A minibinder against a bacterial ester cyclase

A loop proline offers a binder something unusual: a rigid, nonpolar ring with no backbone NH to satisfy. One such proline lies in the site considered here, on a bacterial ester cyclase, and a 64-residue minibinder meets it with two helices. Every structure and outcome described here is computed rather than measured.

Target sequence: MIPSEEKERADRHKALVREFIDAINTQNWNKLDEVVAIDFVRHSDAAGKPGICNRDQLKEFLRRELETFPDAFESIEDILAEGDKVAVRQRFEGTQLGWMGSYPPSGKKLKAEYIAIYRVQNNQILEAWAEWDNLNGLRQLGHV

Starting binder sequence: MKLTKEEKEEIKKKLRAERREIVKFLTDIYANVEGLSEEEKELITEMIKMVFEIYEDEINKVDE

Folding the sequences together gives this model.
């Protein structure tokens, strides 16, 4: 592979992930249909809980997240791309105004920094891996 | 008069930005104003839901 072609591929994949995160931040559902594969999968760390298994489930998850955190916002702190993958150090910020599972609205802010990895295929995001510290999140919101 | 694709996208971008500013304002009231009753907090969350609904309807109309 020619080095300039790999750089162009990496730049394209980073731009795709930036568009994805911007669409989330602006609730641009049509843009999500363009940049996310219909058979998208996000893997979950929760035992016994299904992950996100397609694009429609991702959009439903995001709509529920907005019910809990209406001011939800994702920041890119660092972004790296190689091959078909993009690694992002992401920060989530949101104020809990809605129910989060069985936890009532706290009115408190959550700030969570995490690593996400995205796999790109055919100029769409096909897979994602993301894990964050749920216990720390509950502590910030005053639920534990 | 017909809008170009670029003109439609710019209008939708402005509507989404306006929505976010209103939601941030209402969220700040909920989180930072002391002495709000539970009823007042519920009213704020209902206003936020309305803002999302109204703006989504207006954004969808741009593509019509």
């Amino acid at each position: 592979m020619i080095p300039s072609e790999e750089k162009e591929r990496a730049d394209r994949h980073k731009a795709l992930v930036r568009e994805f995160i911007d669409a989330i931040n602006t609730q641009n559902w049509n843009k999500l249909d363009e940049v996310v594969a219909i058979d998208f999968v996000r893997h979950s760390d929760a035992a016994g809980k299904p992950g996100i298994c397609n694009r429609d489930q991702l959009k439903e998850f995001l709509r529920r997240e907005l019910e809990t955190f209406p001011d939800a916002f994702e920041s890119i702190e660092d972004i790296l791309a190689e091959g078909d993958k993009v690694a992002v150090r992401q920060r989530f910020e949101g104020t809990q105004l809605g129910w989060m599972g069985s936890y009532p609205p706290s009115g408190k802010k959550l700030k969570a920094e995490y690593i996400a990895i995205y796999r790109v295929q055919n100029n769409q995001i096909l897979e994602a891996w993301a894990e964050w510290d749920n216990l720390n999140g509950l502590r910030q919101l005053g639920h534990v | 008069m017909k809008l170009t694709k670029e003109e439609k996208e710019e209008i939708k971008k402005k509507l989404r930005a306006e929505r976010r500013e209103i939601v941030k304002f209402l969220t700040d009231i909920y989180a930072n104003v002391e002495g709000l009753s539970e009823e007042e907090k519920e009213l704020i969350t209902e206003m936020i839901k309305m803002v999302f609904e109204i703006y989504e309807d207006e954004i969808n109309k741009v593509d019509e």

The proline is target P70, touched by binder V23 on helix 1 and by binder I48 and F52 on helix 2. Helix 1 also reaches target T26 and N28 in one direction and target L97 and G107 in the other. Mutations always refer to the binder. Each candidate is made from the current lead, initially the starting design, and judged against it.

The first candidate is T27Q/Y30N/E56I. On helix 1, T27 rests against target D71, T95 and L97, and Y30 against target L97 and G107; on helix 2, E56 grazes target W29. The predicted binding call is a loss. The model cannot place this binder reliably, but shrinking the aromatic residue at position 30 plausibly uncovers target L97.

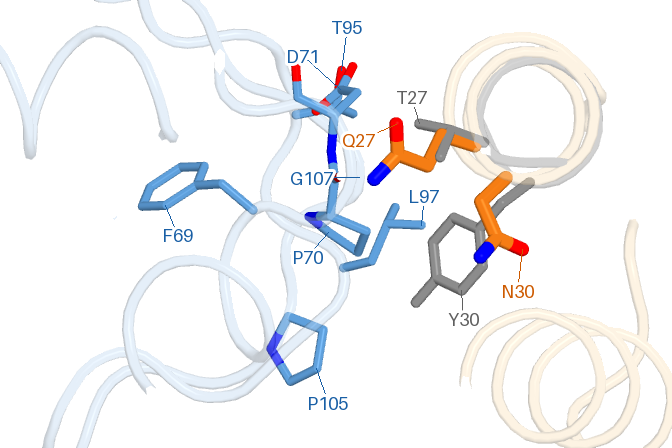
T27Q and Y30N are laid onto the starting pose near target D71, T95, L97 and G107, with old side chains gray, new ones orange and target residues blue. In every panel, a dashed line is a polar contact in that particular model; the text follows the consensus of the predictions, so the two can differ.

R16S/R20V/V23F alters helix 1, where R16 lies against target T26 and N28, R20 against target F73, and V23 against target P70. With these mutations in place, predicted binding falls. No dependable pose emerges. Serine and valine may be too short to reach what the arginines reach.

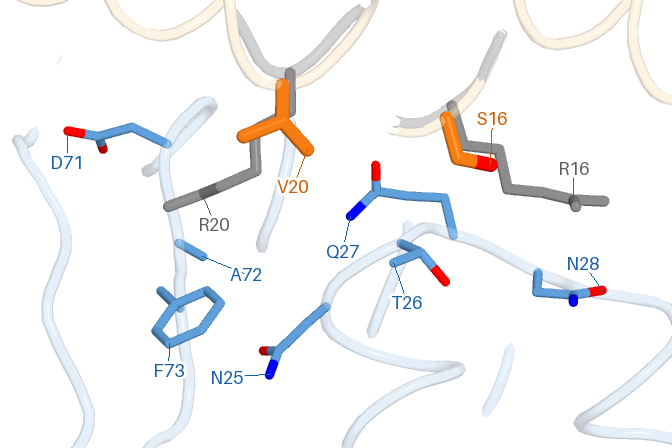
R16S and R20V are superimposed on the starting pose beside target T26, N28 and F73.

R16I/V23S/F52M replaces the arginine at target T26 and N28, the valine at target P70, and the phenylalanine at target L66 and P70. This binder is expected to bind far less avidly than the current lead. Its placement is uncertain, though trading valine for serine and a ring for a flexible chain could loosen the packing around the proline.

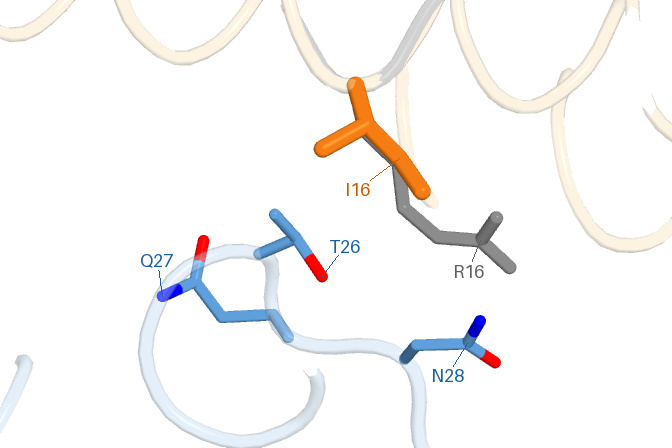
R16I is shown on the starting pose with target T26, Q27 and N28.

In R19S/T27M/I48S/E56R, the original R19 on helix 1 hydrogen-bonds to the backbone of target T26. Binder T27 meets target D71, T95 and L97, I48 meets target P70, and E56 skims target W29. The prediction is probably a loss in affinity. The new contacts are unresolved, but serine is unlikely to reproduce either the reach of arginine or the packing of isoleucine.

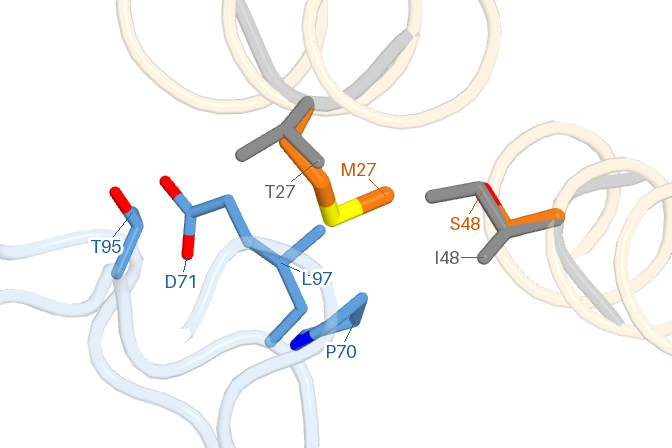
T27M and I48S are laid onto the starting pose among target P70, D71, T95 and L97.

R20F/V23K/Y30V/I48F changes the arginine at target F73, two aliphatic residues at target P70, and the tyrosine at target L97 and G107. The computed effect on binding is a large reduction. No reliable complex results; one possible cost is a lysine charge beside the nonpolar proline ring.

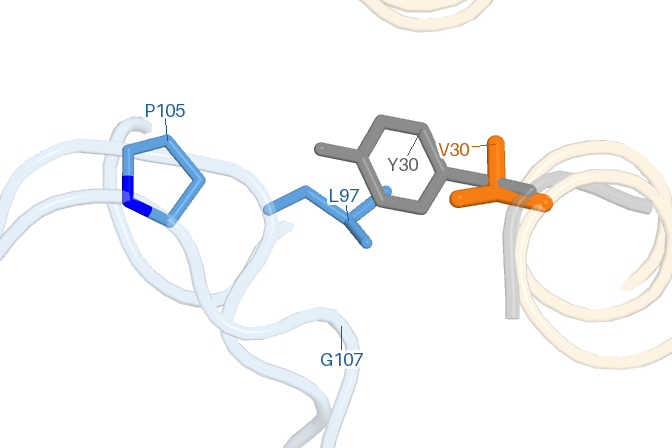
Y30V is superimposed on the starting pose near target L97, P105 and G107.

R20Q/A31S/E56Y combines a change at the contact with target F73 and two at the margins: A31 on helix 1 brushes target T95 and G107, and E56 brushes target W29. The modelled call is a large loss. Without a trustworthy pose the cause stays open, although R20 has the most substantial contact to lose.

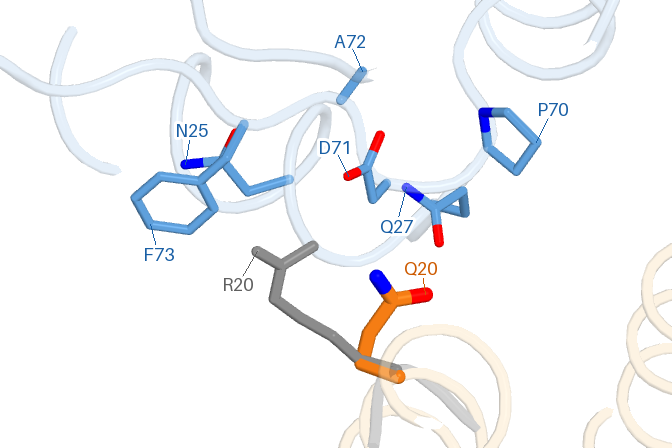
R20Q is shown on the starting pose beside target D71, A72 and F73.

R16Q/R20K/Y30F/A31Y spans helix 1, from the arginines at target T26, N28 and F73 to the tyrosine and alanine near target G107. With this set in place, predicted binding falls sharply, and the binder finds no clear position. Lysine and phenylalanine look conservative, but they discard a guanidinium and a hydroxyl, and a tyrosine at position 31 may crowd the target.

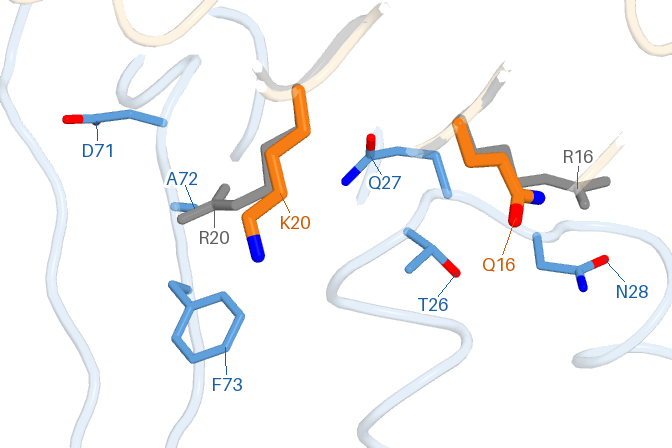
R16Q and R20K are laid onto the starting pose with target T26, N28, A72 and F73.

R20K/Y30W/E56K/D63E changes the residues lying on target F73, L97 and G107, along with E56 and D63 on helix 2, which only graze target W29 and N30. The candidate is expected to bind much less avidly than the current lead. Its geometry is undetermined, so the lost guanidinium, the larger ring and the reversed charge cannot be weighed separately.

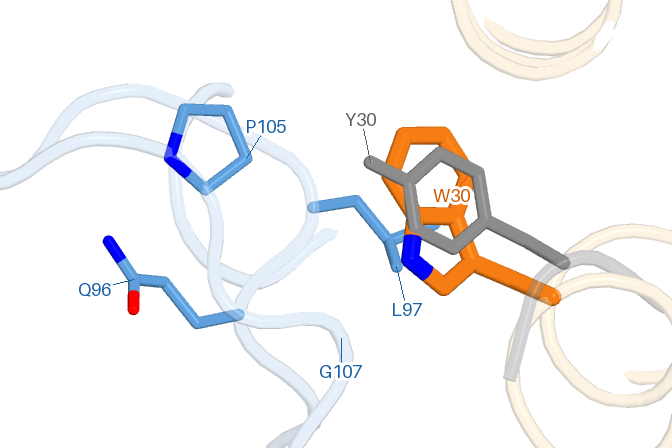
Y30W is superimposed on the starting pose near target Q96, L97, P105 and G107.

R19V/R20I/A31D/E56L replaces the arginines at target T26 and F73, the alanine bordering target T95 and G107, and the glutamate bordering target W29. The prediction points to a large loss in affinity. No firm pose is available, but valine has no side-chain donor for the target T26 backbone, which may be part of the cost.

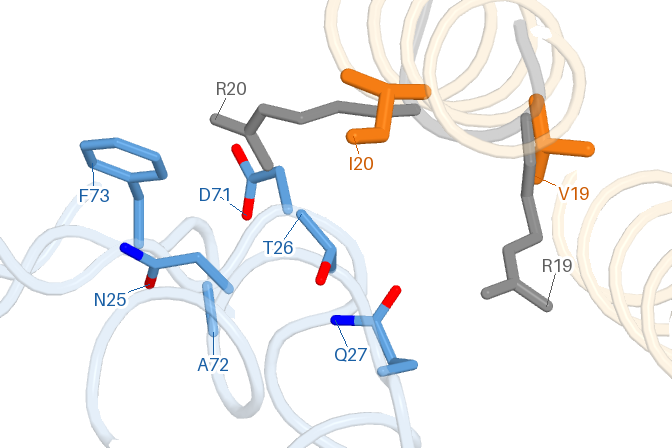
R19V and R20I are shown on the starting pose beside target T26, D71, A72 and F73.

R16S/T27L affects the contacts with target T26 and N28 and with target D71, T95 and L97. The computed effect on binding is a reduction. The placement is again unreliable. Serine may fall short of its partners, leucine may fit poorly in the space left by threonine, or both.

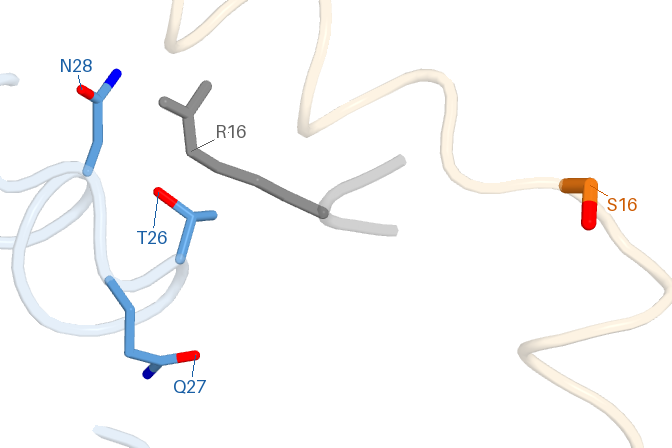
R16S is laid onto the starting pose with target T26, Q27 and N28.

R19Q/V23Y/Y30V/E56F alters the hydrogen-bond donor to target T26, the packing at target P70, L97 and G107, and the faint contact with target W29. The predicted call is a loss, and the starting design remains the current lead. The model settles on no pose; too much bulk at position 23 and too little at position 30 are both plausible causes.

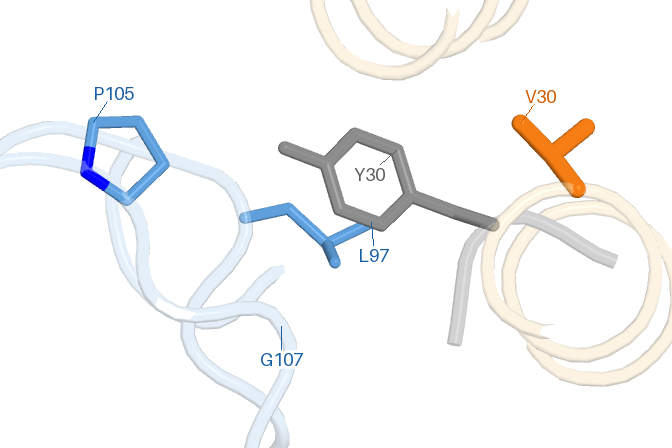
Y30V is shown on the starting pose beside target L97, P105 and G107.

T27V/I54L/D57E changes the threonine against target D71, T95 and L97, plus two helix 2 residues with no lasting target contact. With these in place, predicted binding rises greatly, and the candidate becomes the current lead. Binder V27 keeps the same partners, L54 and E57 stay out of the interface, and R20 gains a hydrogen bond to the backbone of target A72. Valine preserves the branched shape of threonine while exchanging a hydroxyl for a methyl, which should make it cheaper to bury. A need for that compact shape would fit the losses with glutamine, methionine and leucine here, although the helix 2 mutations may share in the gain.

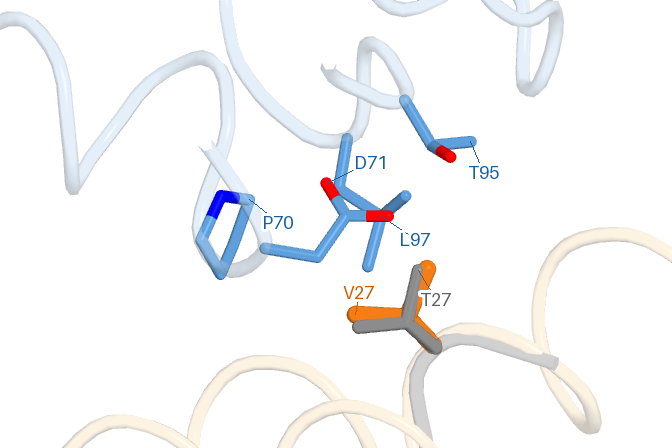
T27V is shown among target P70, D71, T95 and L97.

K24N/F25Y changes neighbors on helix 1: K24 grazes target D71, and F25 has no consistent target contact. This binder is expected to bind more avidly than the current lead, and both mutations are carried forward. Binder N24 still only skims target D71 and Y25 gains no partner, so the contacts do not explain the improvement.

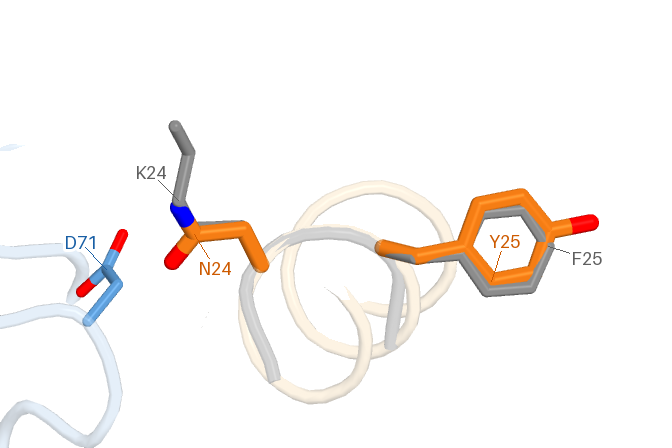
K24N and F25Y are shown with target D71.

N24L/Y30W/M47L/I48V replaces the asparagine near target D71, the tyrosine on target L97 and G107, a helix 2 methionine outside the interface, and the isoleucine on target P70. The prediction is probably a gain in affinity, making this the current lead. Binder W30 now covers target P105 and S106 as well, L24 settles against target D71, and V48 stays on target P70, while L47 has no steady contact. Binder R20 adds a hydrogen bond to the backbone of target D71, and A31 closes onto target G107. The broad indole and the leucine probably seat helix 1 more fully. Y30W also appears in an earlier losing candidate, alongside R20K, so any benefit seems to depend on its company.

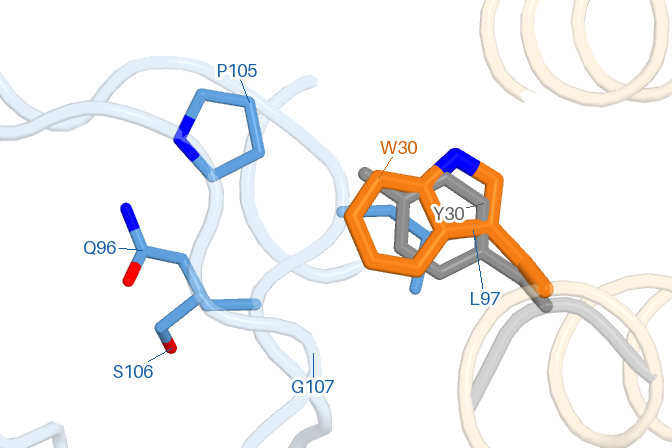
Y30W is shown against target Q96, L97, P105, S106 and G107.

R16Y/W30Y/V48I restores the earlier residues at positions 30 and 48, which face target L97, P105 to G107, and P70. It also replaces R16, which now hydrogen-bonds to target N28 while lying against it and target T26. The computed effect on binding is a reduction. Binder Y16 and I48 keep their predecessors' contacts, but Y30 leaves target P105 and S106. Packing also lapses between L24 and target D71, V27 and target P70, and A31 and target G107. A new hydrogen bond from R19 to target Q27 and a salt bridge from E56 to target R63 apparently do not compensate. This supports a role for the indole without isolating it.

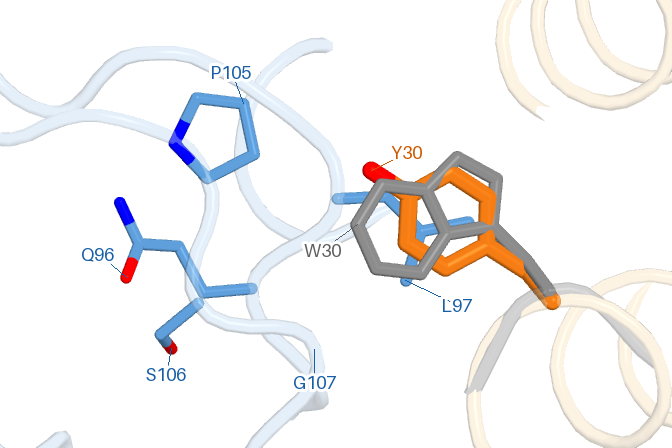
W30Y is shown beside target L97, P105, S106 and G107.

R19Y/A31N replaces the arginine bonded to the target T26 backbone and the alanine resting on target G107. The modelled call is a large loss. Binder Y19 has no steady partner, whereas N31 keeps the packing and hydrogen-bonds to the backbone of target G107. On helix 2, Y55 bonds to the target T26 backbone, and E56 bonds to target W29 and pairs with target R63. Losing R19 seems the likeliest cost, and the added polar contacts may reflect a shifted binder more than a better fit.

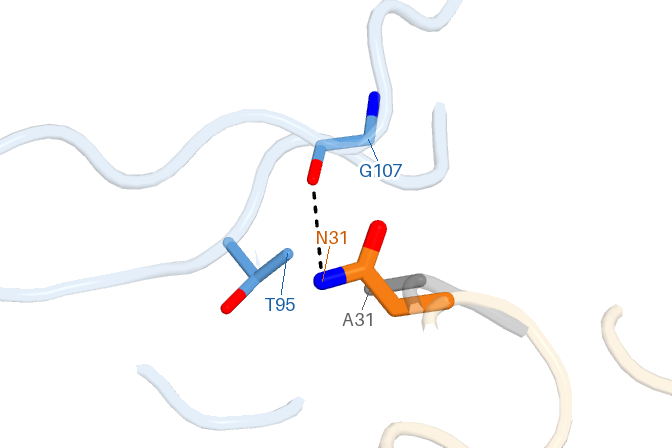
A31N is shown with target T95 and G107.

R20H/V48R changes the arginine that bonds to the backbone of target D71 and A72 and lies on target F73, together with the valine on target P70. With this pair in place, predicted binding falls steeply. Binder H20 holds no lasting contact, and although R48 still touches the proline, L24 loses its packing with target D71 and F52 with target L66. Histidine is probably too short to reach the loop's carbonyls, and a charge beside the proline may add a penalty.

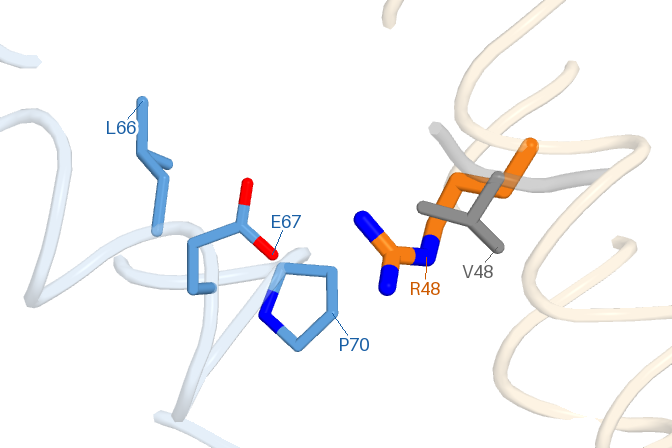
V48R is shown near target L66, E67 and P70.

L24M/F52L/E56R alters the leucine on target D71, the phenylalanine now lying on target Q27 and L66, and the glutamate skimming target Q27 and W29. The candidate is expected to bind far less avidly than the current lead. Binder M24 hardly reaches target D71, L52 retains only target L66, and R56 has no steady partner. Binder R19 gains packing and a hydrogen bond with target Q27, but R16 loses its bond to target N28. Thinner packing on both helices is a likely cause, and the charge reversal may contribute.

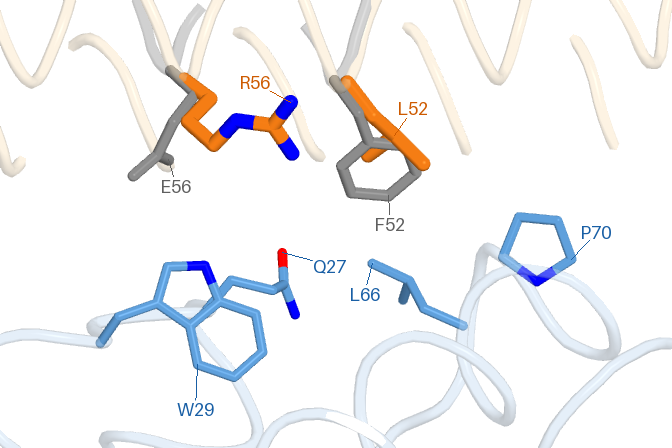
F52L and E56R are shown with target Q27, W29, L66 and P70.

The best design overall is the one produced by N24L/Y30W/M47L/I48V. Relative to the start it carries K24L/F25Y/T27V/Y30W/M47L/I48V/I54L/D57E. It is predicted to bind far better than the starting design, and its interface is modelled with confidence.

Final binder sequence: MKLTKEEKEEIKKKLRAERREIVLYLVDIWANVEGLSEEEKELITELVKMVFELYEEEINKVDE

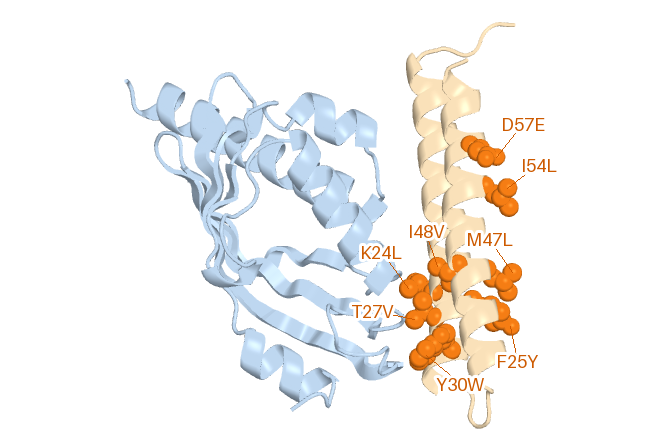
The final complex is shown with the target pale blue, the binder pale orange and the side chains that differ from the start as orange spheres.

Because every candidate combines mutations, the preferences at single positions remain inferences. The predictions favor a helix 1 that offers long polar side chains followed by fitted nonpolar ones. Arginines at binder positions 16, 19 and 20 hydrogen-bond to target N28 and to the backbone of target T26, D71 and A72. Beyond them, leucine at 24 lies on target D71, a compact valine at 27 fits among target P70, D71, T95 and L97, tryptophan at 30 spreads over target L97 and P105 to G107, and alanine at 31 allows a close approach to target G107. Valines at binder positions 23 and 48 hold the proline, while phenylalanine at 52 covers target Q27 and L66.

The predictions disfavor candidates that replace those arginines, put polar, charged or aromatic residues at 23 or 48, lengthen the side chain at 27 or 31, shrink the one at 30, or remove the ring at 52. Every candidate that replaces binder E56 also fares worse, despite that residue's faint contact. Above all, they favor keeping the arginine hydrogen bonds and close packing over trading them for new polar contacts at the rim.